Biochemist: The target is a DUF2528 family protein from Flavobacteriaceae: MAIKKYTIEYDNWECVIQFNTEKFTEALLNECLNFFVWQYDKKGDLYAEYAKKLAKQVLHLSMDYNKQGIINNFDEEGYPSLKGKDGVKLVSCDTWTFEDDFFTIINAE

The starting nanobody, numbered sequentially along its chain, is: QLQLVESGGGLVQPGGSLRLSCEASGFTFSDYSMYWYRQAPGKQRELVAFILSNGMIGYADSVKGRFTISRDNAKNTVYLQMNSLRPEDTAIYYCVTPPDDDDWYSNYWGKGTPVTVSS

Here is the predicted structure of the unmutated complex.
């Protein structure tokens, strides 16, 4: 299939990333994977490995932005656009917020 | 209106060099990724090289070390410098770009420029 869709989860956060493999080809994928020095399963599903790399950066941006803000600010060197024009699209993304009542004092001296 | 016009193709002997150009008009060139594809007779189109809007460059394994892609945003032009040409590089070479948002399935293709590598 030309379309590959991945739901990526980190703790209680998730996003959905979609590839059009006729645009985001294996050649382009391999160049994107090799742009960074990082650990991934070179014998596994390389689109899935790259989806996890993308999701990490999406998670960072989700602290400050909604989905459209993430897409607009996804401009770091080495990453394709998430709008879909290069065959990579951010389909959905959870909101990440810092809730006051999630902070707990463990030790006070 | 978006247009892509390739030039620089021709007949060259094995080991020779050619420089292809693709002049783009009708859009903000610097915002777009640019791709070179080729198609030999009876074969499927294949990606040769790309330069993304953020400047990231890549090549098909078959051309790495021999071909160089570059762009000149002031001239709205992308180039493919082809060195050490081989007969298997014989093909029609196409300049390709995706348009802006929501064109998930559409790419814009130039008319192509033929390259023949023959002894």
């Amino acid at each position: 299939m030309a379309i590959k869709k991945y739901t990526i989860e980190y703790d209680n956060w998730e996003c959905v990333i979609q590839f059009n493999t006729e645009k985001f080809t294996e050649a382009l994928l391999n160049e994107c994977l090799n742009f960074f020095v990082w650990q991934y399963d070179k014998k596994g599903d390389l689109y899935a490995e790259y989806a996890k790399k993308l999701a990490k950066q999406v998670l960072h941006l989700s602290m400050d932005y909604n989905k459209q803000g993430i897409i607009n600010n996804f401009d770091e060197e080495g990453y394709p656009s998430l709008k879909g024009k290069d065959g990579v699209k951010l389909v959905s993304c959870d909101t990440w917020t810092f809730e006051d009542d999630f902070f707990t004092i463990i030790n006070a001296e | 209106q978006l247009q892509l016009v390739e030039s620089g193709g021709g007949l060259v002997q094995p080991g020779g060099s050619l420089r292809l150009s693709c002049e783009a008009s009708g859009f903000t060139f610097s915002d777009y990724s640019m791709y070179w594809y080729r198609q030999a007779p009876g074969k499927q189109r294949e990606l040769v090289a790309f330069i993304l809007s953020n400047g990231m460059i890549g090549y098909a394994d078959s051309v790495k070390g021999r071909f160089t892609i570059s762009r000149d945003n002031a001239k709205n032009t992308v180039y493919l410098q082809m060195n050490s040409l081989r007969p298997e590089d014989t093909a029609i070479y196409y300049c390709v770009t995706p348009p802006d948002d929501d064109d998930w399935y559409s790419n814009y293709w130039g008319k192509g420029t033929p390259v023949t590598v023959s002894s």

Structural biologist: Every structure and every effect on binding here is computed rather than measured.

Biochemist: Is L52I, in the binder's CDR2, predicted to strengthen or weaken binding?

Structural biologist: It is predicted to weaken it, so the starting design remains the template, the design each round builds on. Isoleucine moves the side chain's branch closer to the backbone, but neither version docks reliably, so contacts cannot explain the difference.

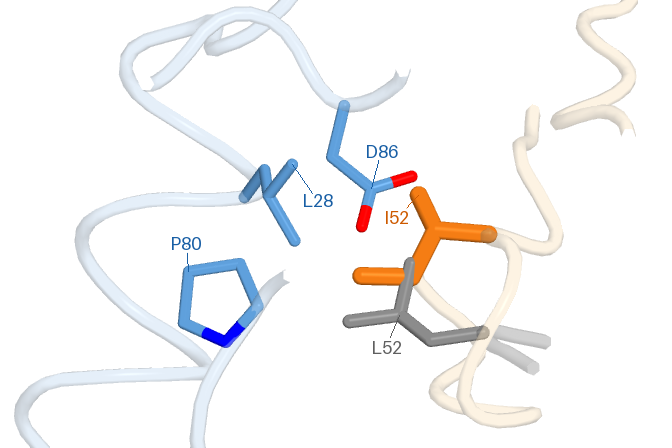
L52I is shown with the old side chain in gray, the new one in orange and target residues L28, P80 and D86 in blue. Each close-up shows one of several predicted models, with close polar atoms joined by dashes; a bond that most other predictions lack is treated as absent in the text.

Biochemist: Does P98Y/P99W/N107E, in CDR3, gain or lose affinity compared with the template?

Structural biologist: It loses predicted affinity and is dropped. Two rigid prolines become large aromatics and an amide becomes an acid, which could reshape the loop. With no dependable pose before or after, the cause stays open.

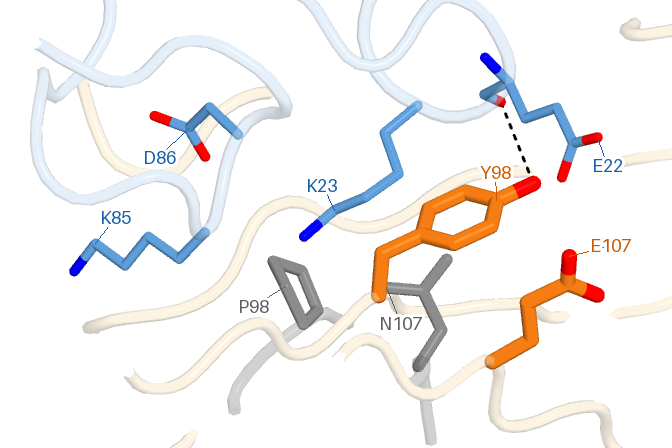
P98Y and N107E are shown with target E22, K23, K85 and D86.

Biochemist: Is it correct to say that N54S, in CDR2, outperforms the template?

Structural biologist: No, predicted binding is on par, and the asparagine stays. Serine is a shorter polar residue, and the binder still has no settled position on the target.

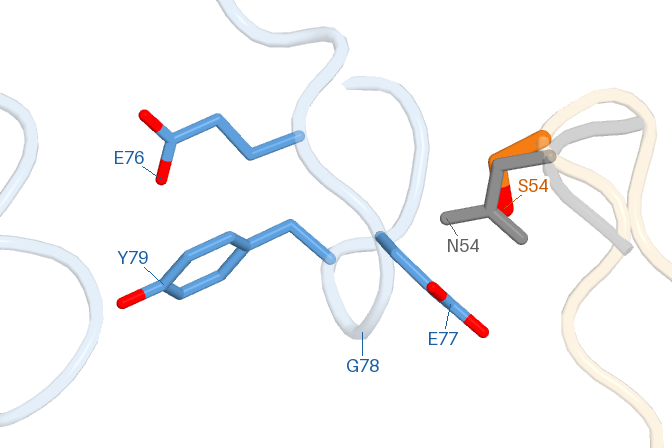
N54S is shown with target E76, E77, G78 and Y79.

Biochemist: How would you characterise the impact of L52F on the bound state?

Structural biologist: The modelled bound state is stabilised, and this becomes the template. The binder now docks in a defined way, with F52 against target L28 and C32 in a helix and target Y79, P80 and D86 in loops. A broad, flat ring probably fills this largely hydrophobic site better than leucine or isoleucine can.

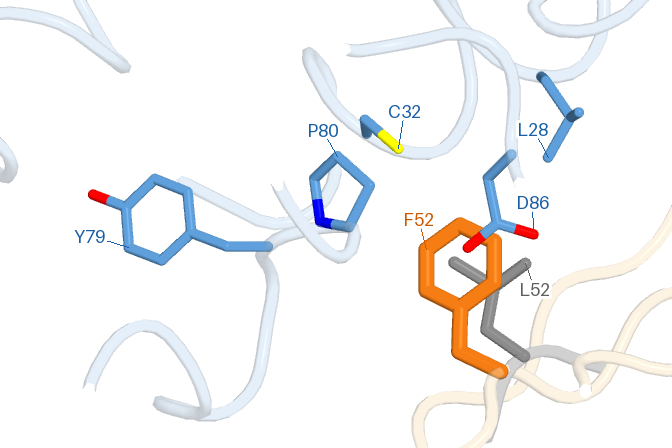
L52F is shown with target L28, C32, Y79, P80 and D86.

Biochemist: Is F52M harmful or helpful to the complex?

Structural biologist: Very harmful in the prediction, so F52 stays. Without the ring spanning the target's helix and loops, the pose is uncertain again. Methionine, leucine and isoleucine all fall short, suggesting that the site needs aromatic shape as well as hydrophobicity.

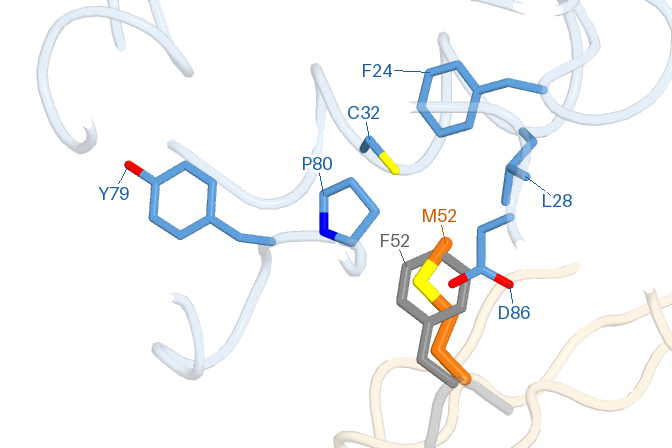
F52M is shown with target F24, L28, C32, Y79, P80 and D86.

Biochemist: After S33R, in CDR1, does the binder attach better than before?

Structural biologist: No, it is predicted to attach far less well, and serine is kept. S33 hydrogen-bonds to target D86, whereas the arginine variant has no reliable placement. Arginine could in principle pair with aspartate, but it may be too long for this space.

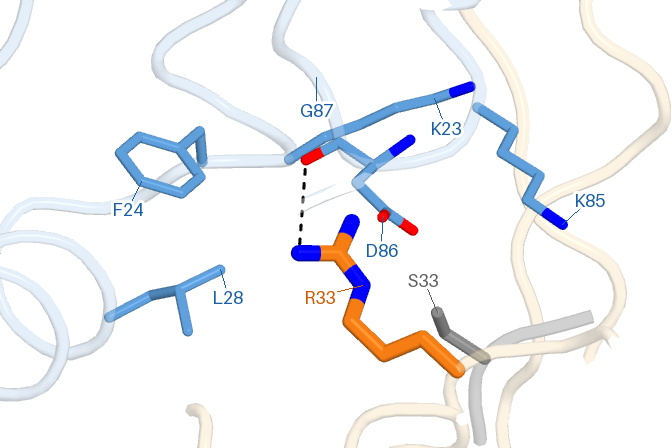
S33R is shown with target K23, L28, K85 and D86.

Biochemist: Is D103A, in CDR3, predicted to strengthen or weaken binding?

Structural biologist: It is predicted to strengthen it, and it joins the template. The backbone hydrogen bond to target K23 survives, and alanine also rests against target K85. Binder Y32 now packs against that lysine too, binder W104 reaches target V88, and binder N107 hydrogen-bonds to target K23. In exchange, binder D31 and D101 lose contacts with target K85 and K83, respectively. An acid might seem suited to nearby lysines, but a small neutral residue may let the loop settle closer.

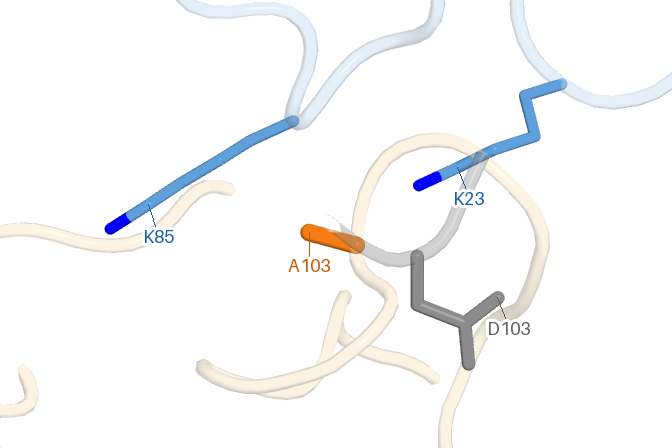
D103A is shown with target K23 and K85.

Biochemist: Does W104M, next along the loop, gain or lose affinity?

Structural biologist: It loses predicted affinity, so tryptophan stays. W104 lies across the target's strand residues I3, Q18, F19, N20, G87, V88 and K89 and its loop residue G84, with a backbone hydrogen bond to target N20. Methionine only grazes target I3, presumably being too slender to cover that surface. Binder Y32, N54 and N107 also lose contacts, although binder D31 regains its backbone bond to target K85.

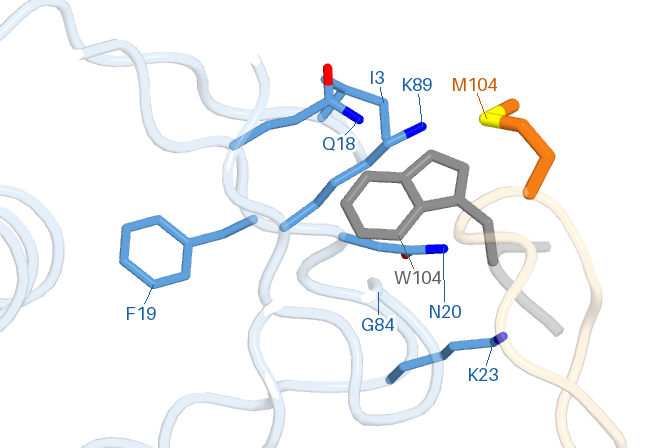
W104M is shown with target I3, Q18, F19, N20, G84 and K89.

Biochemist: Is it correct to say that S33H outperforms the template?

Structural biologist: No, it is predicted to underperform by a wide margin and is discarded. The serine that bonds to target D86 is gone, and the docking becomes uncertain. Histidine and arginine are both much larger, so limited room is a plausible common cause.

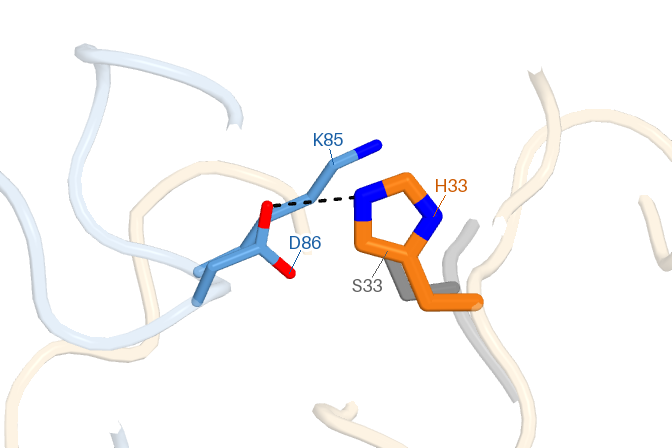
S33H is shown with target K85 and D86.

Biochemist: How does Y59L/Y105V/S106W, spanning CDR2 and CDR3, affect the bound state?

Structural biologist: The modelled bound state is greatly destabilised, and the template stands. Beforehand, binder Y59 and S106 make backbone hydrogen bonds to target E31 and K23, respectively, while binder Y105 skims target N20 and K23. Afterwards there is no trustworthy pose. Tryptophan may crowd target K23, but the three changes cannot be separated.

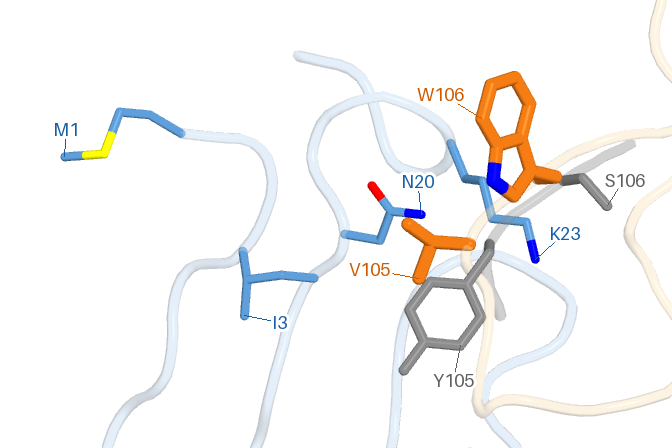
Y105V and S106W are shown with target M1, I3, N20 and K23.

Biochemist: Is F50M, in CDR2, harmful or helpful?

Structural biologist: It is predicted to be very harmful, so F50 is retained. The ring lies against target L28 and E31 on the helix, while methionine keeps only L28. Binder F52 also loses target L28, and binder A103 and W104 lose target K85 and V88, respectively. The rigid ring may therefore help seat the wider interface.

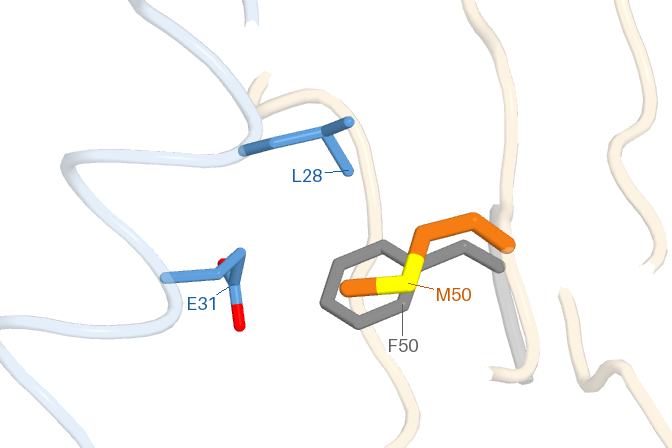
F50M is shown with target L28 and E31.

Biochemist: After M56T/Y59K/A103Q, in CDR2 and CDR3, does the binder attach better?

Structural biologist: No, it is expected to attach less well, and none of these is kept. Binder M56 contacts target C32, F35 and G78; threonine gives up C32 but adds a hydrogen bond to the G78 backbone. Binder K59 and Q103 merely brush target E31 and K23, where their predecessors make backbone hydrogen bonds, and position 103 no longer leans on target K85. Binder W104 and S106 lose contacts too. The scattered losses seem to outweigh the new bond, with no single change clearly responsible.

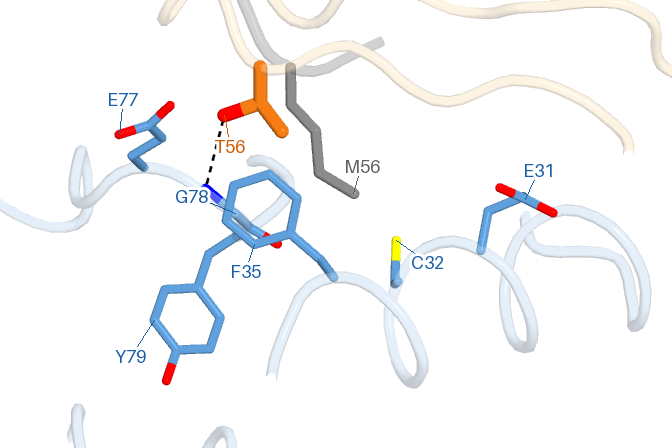
M56T is shown with target C32, F35 and G78.

Biochemist: Is Y32R/F50Y/N54S, in CDR1 and CDR2, predicted to strengthen or weaken binding?

Structural biologist: It is predicted to weaken it greatly, leaving the template as it is. Binder Y32 packs against and hydrogen-bonds to target K85, whereas arginine finds no lasting partner, perhaps because like charges repel. Binder Y50 keeps the ring's contacts with target L28 and E31. At position 54, hydrogen bonds to the backbone of target E76 and Y79 give way to packing against target D75. Binder Y59, A103 and N107 also lose contacts. Any of the three changes could contribute, since N54S is neutral alone only in a design without a defined pose.

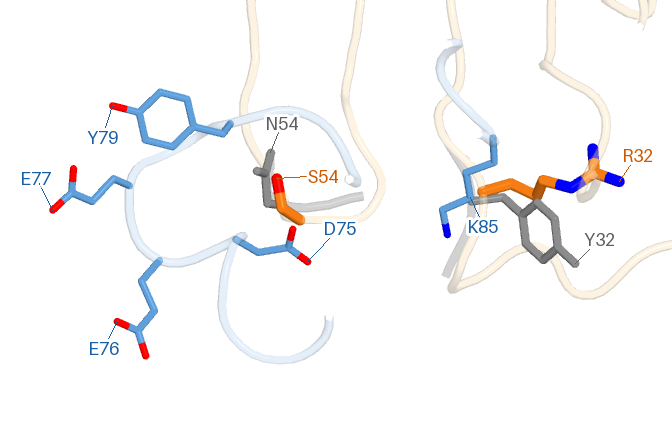
N54S and Y32R are shown with target D75, E76, Y79 and K85.

Biochemist: Does N107Q, in CDR3, gain or lose affinity?

Structural biologist: It loses a great deal of predicted affinity, so asparagine stays. N107 hydrogen-bonds to target K23, while the glutamine variant cannot be placed with confidence. The amide is the same but sits one methylene farther out, which suggests that reach matters here.

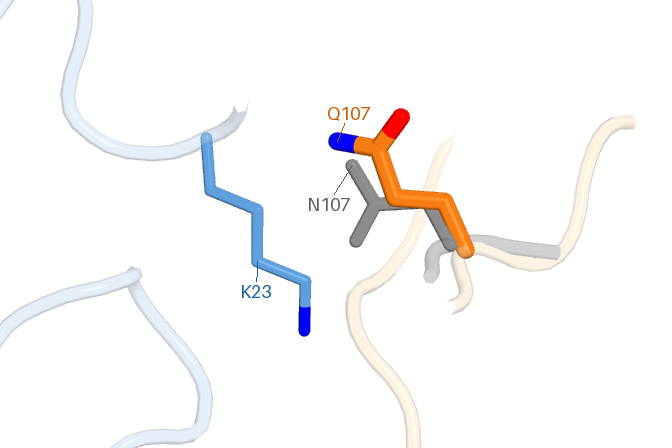
N107Q is shown with target K23.

Biochemist: Is it correct to say that G58Y, in CDR2, outperforms the template?

Structural biologist: No, its predicted binding is far poorer, and glycine is kept. G58 makes only glancing contact with target E31, yet tyrosine leaves no convincing pose. The ring may not fit beside the helix, or the binder's backbone may need glycine's flexibility.

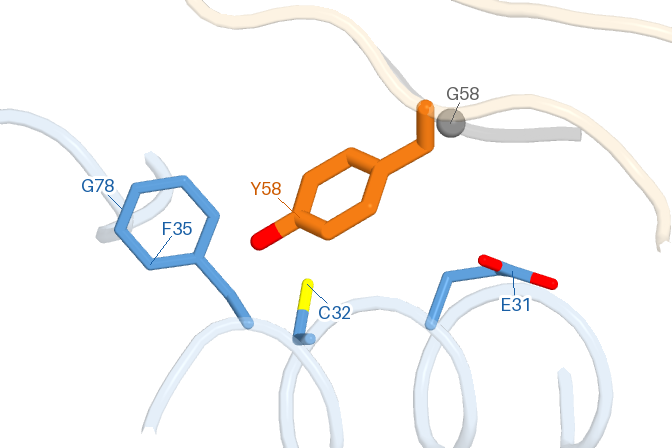
G58Y is shown with target E31, C32, F35 and G78.

Biochemist: How would you characterise the impact of Y32N/Y105F/S106G, in CDR1 and CDR3, on the bound state?

Structural biologist: The modelled bound state is stabilised, and all three enter the template. Binder N32 keeps the hydrogen bond to target K85 without tyrosine's packing. Binder F105 settles against target M1, a suitably hydrophobic partner, where tyrosine only skims target N20 and K23. Binder G106 preserves the backbone bond to target K23, which needs no side chain, while binder F52 loses contact with target D86. The new hydrophobic contact may help, but the credit belongs to the set.

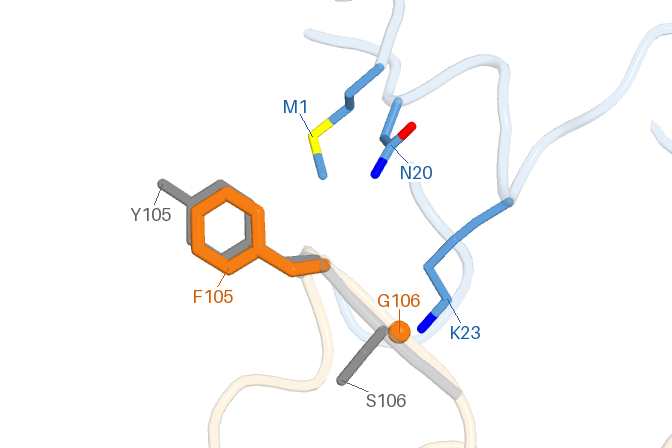
Y105F and S106G are shown with target M1, N20 and K23.

Biochemist: Which design is best overall?

Structural biologist: The one carrying Y32N/L52F/D103A/Y105F/S106G, which has a confidently modelled interface and is predicted to bind far better than the start: QLQLVESGGGLVQPGGSLRLSCEASGFTFSDNSMYWYRQAPGKQRELVAFIFSNGMIGYADSVKGRFTISRDNAKNTVYLQMNSLRPEDTAIYYCVTPPDDDAWFGNYWGKGTPVTVSS

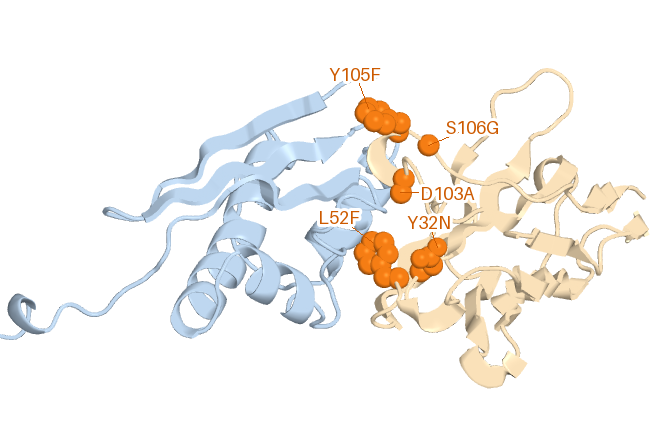
The whole final complex is shown with the target in pale blue, the binder in pale orange and the side chains that differ from the start as orange spheres.

Biochemist: What does this target want from a binder?

Structural biologist: The predictions favor aromatic rings on two patches. Binder F50 and F52 cover the target's helix around L28, with F52 reaching target Y79 and P80, while binder W104 spreads over the target's strands. Methionine is a poorer substitute at all three. Binder M56 and F105 add hydrophobic contacts, though neither is varied alone.

Around these, the predictions favor short polar side chains on the binder: S33 for target D86, N107 for target K23 and, less certainly, N32 for target K85 and N54 for the backbone of target E76 and Y79. Small residues suit binder position 103 and probably 106, where the backbone bonds to target K23. They argue against bulk at binder positions 33 and 58, a longer amide at 107, and choosing a charged residue merely because the target has an opposite charge nearby.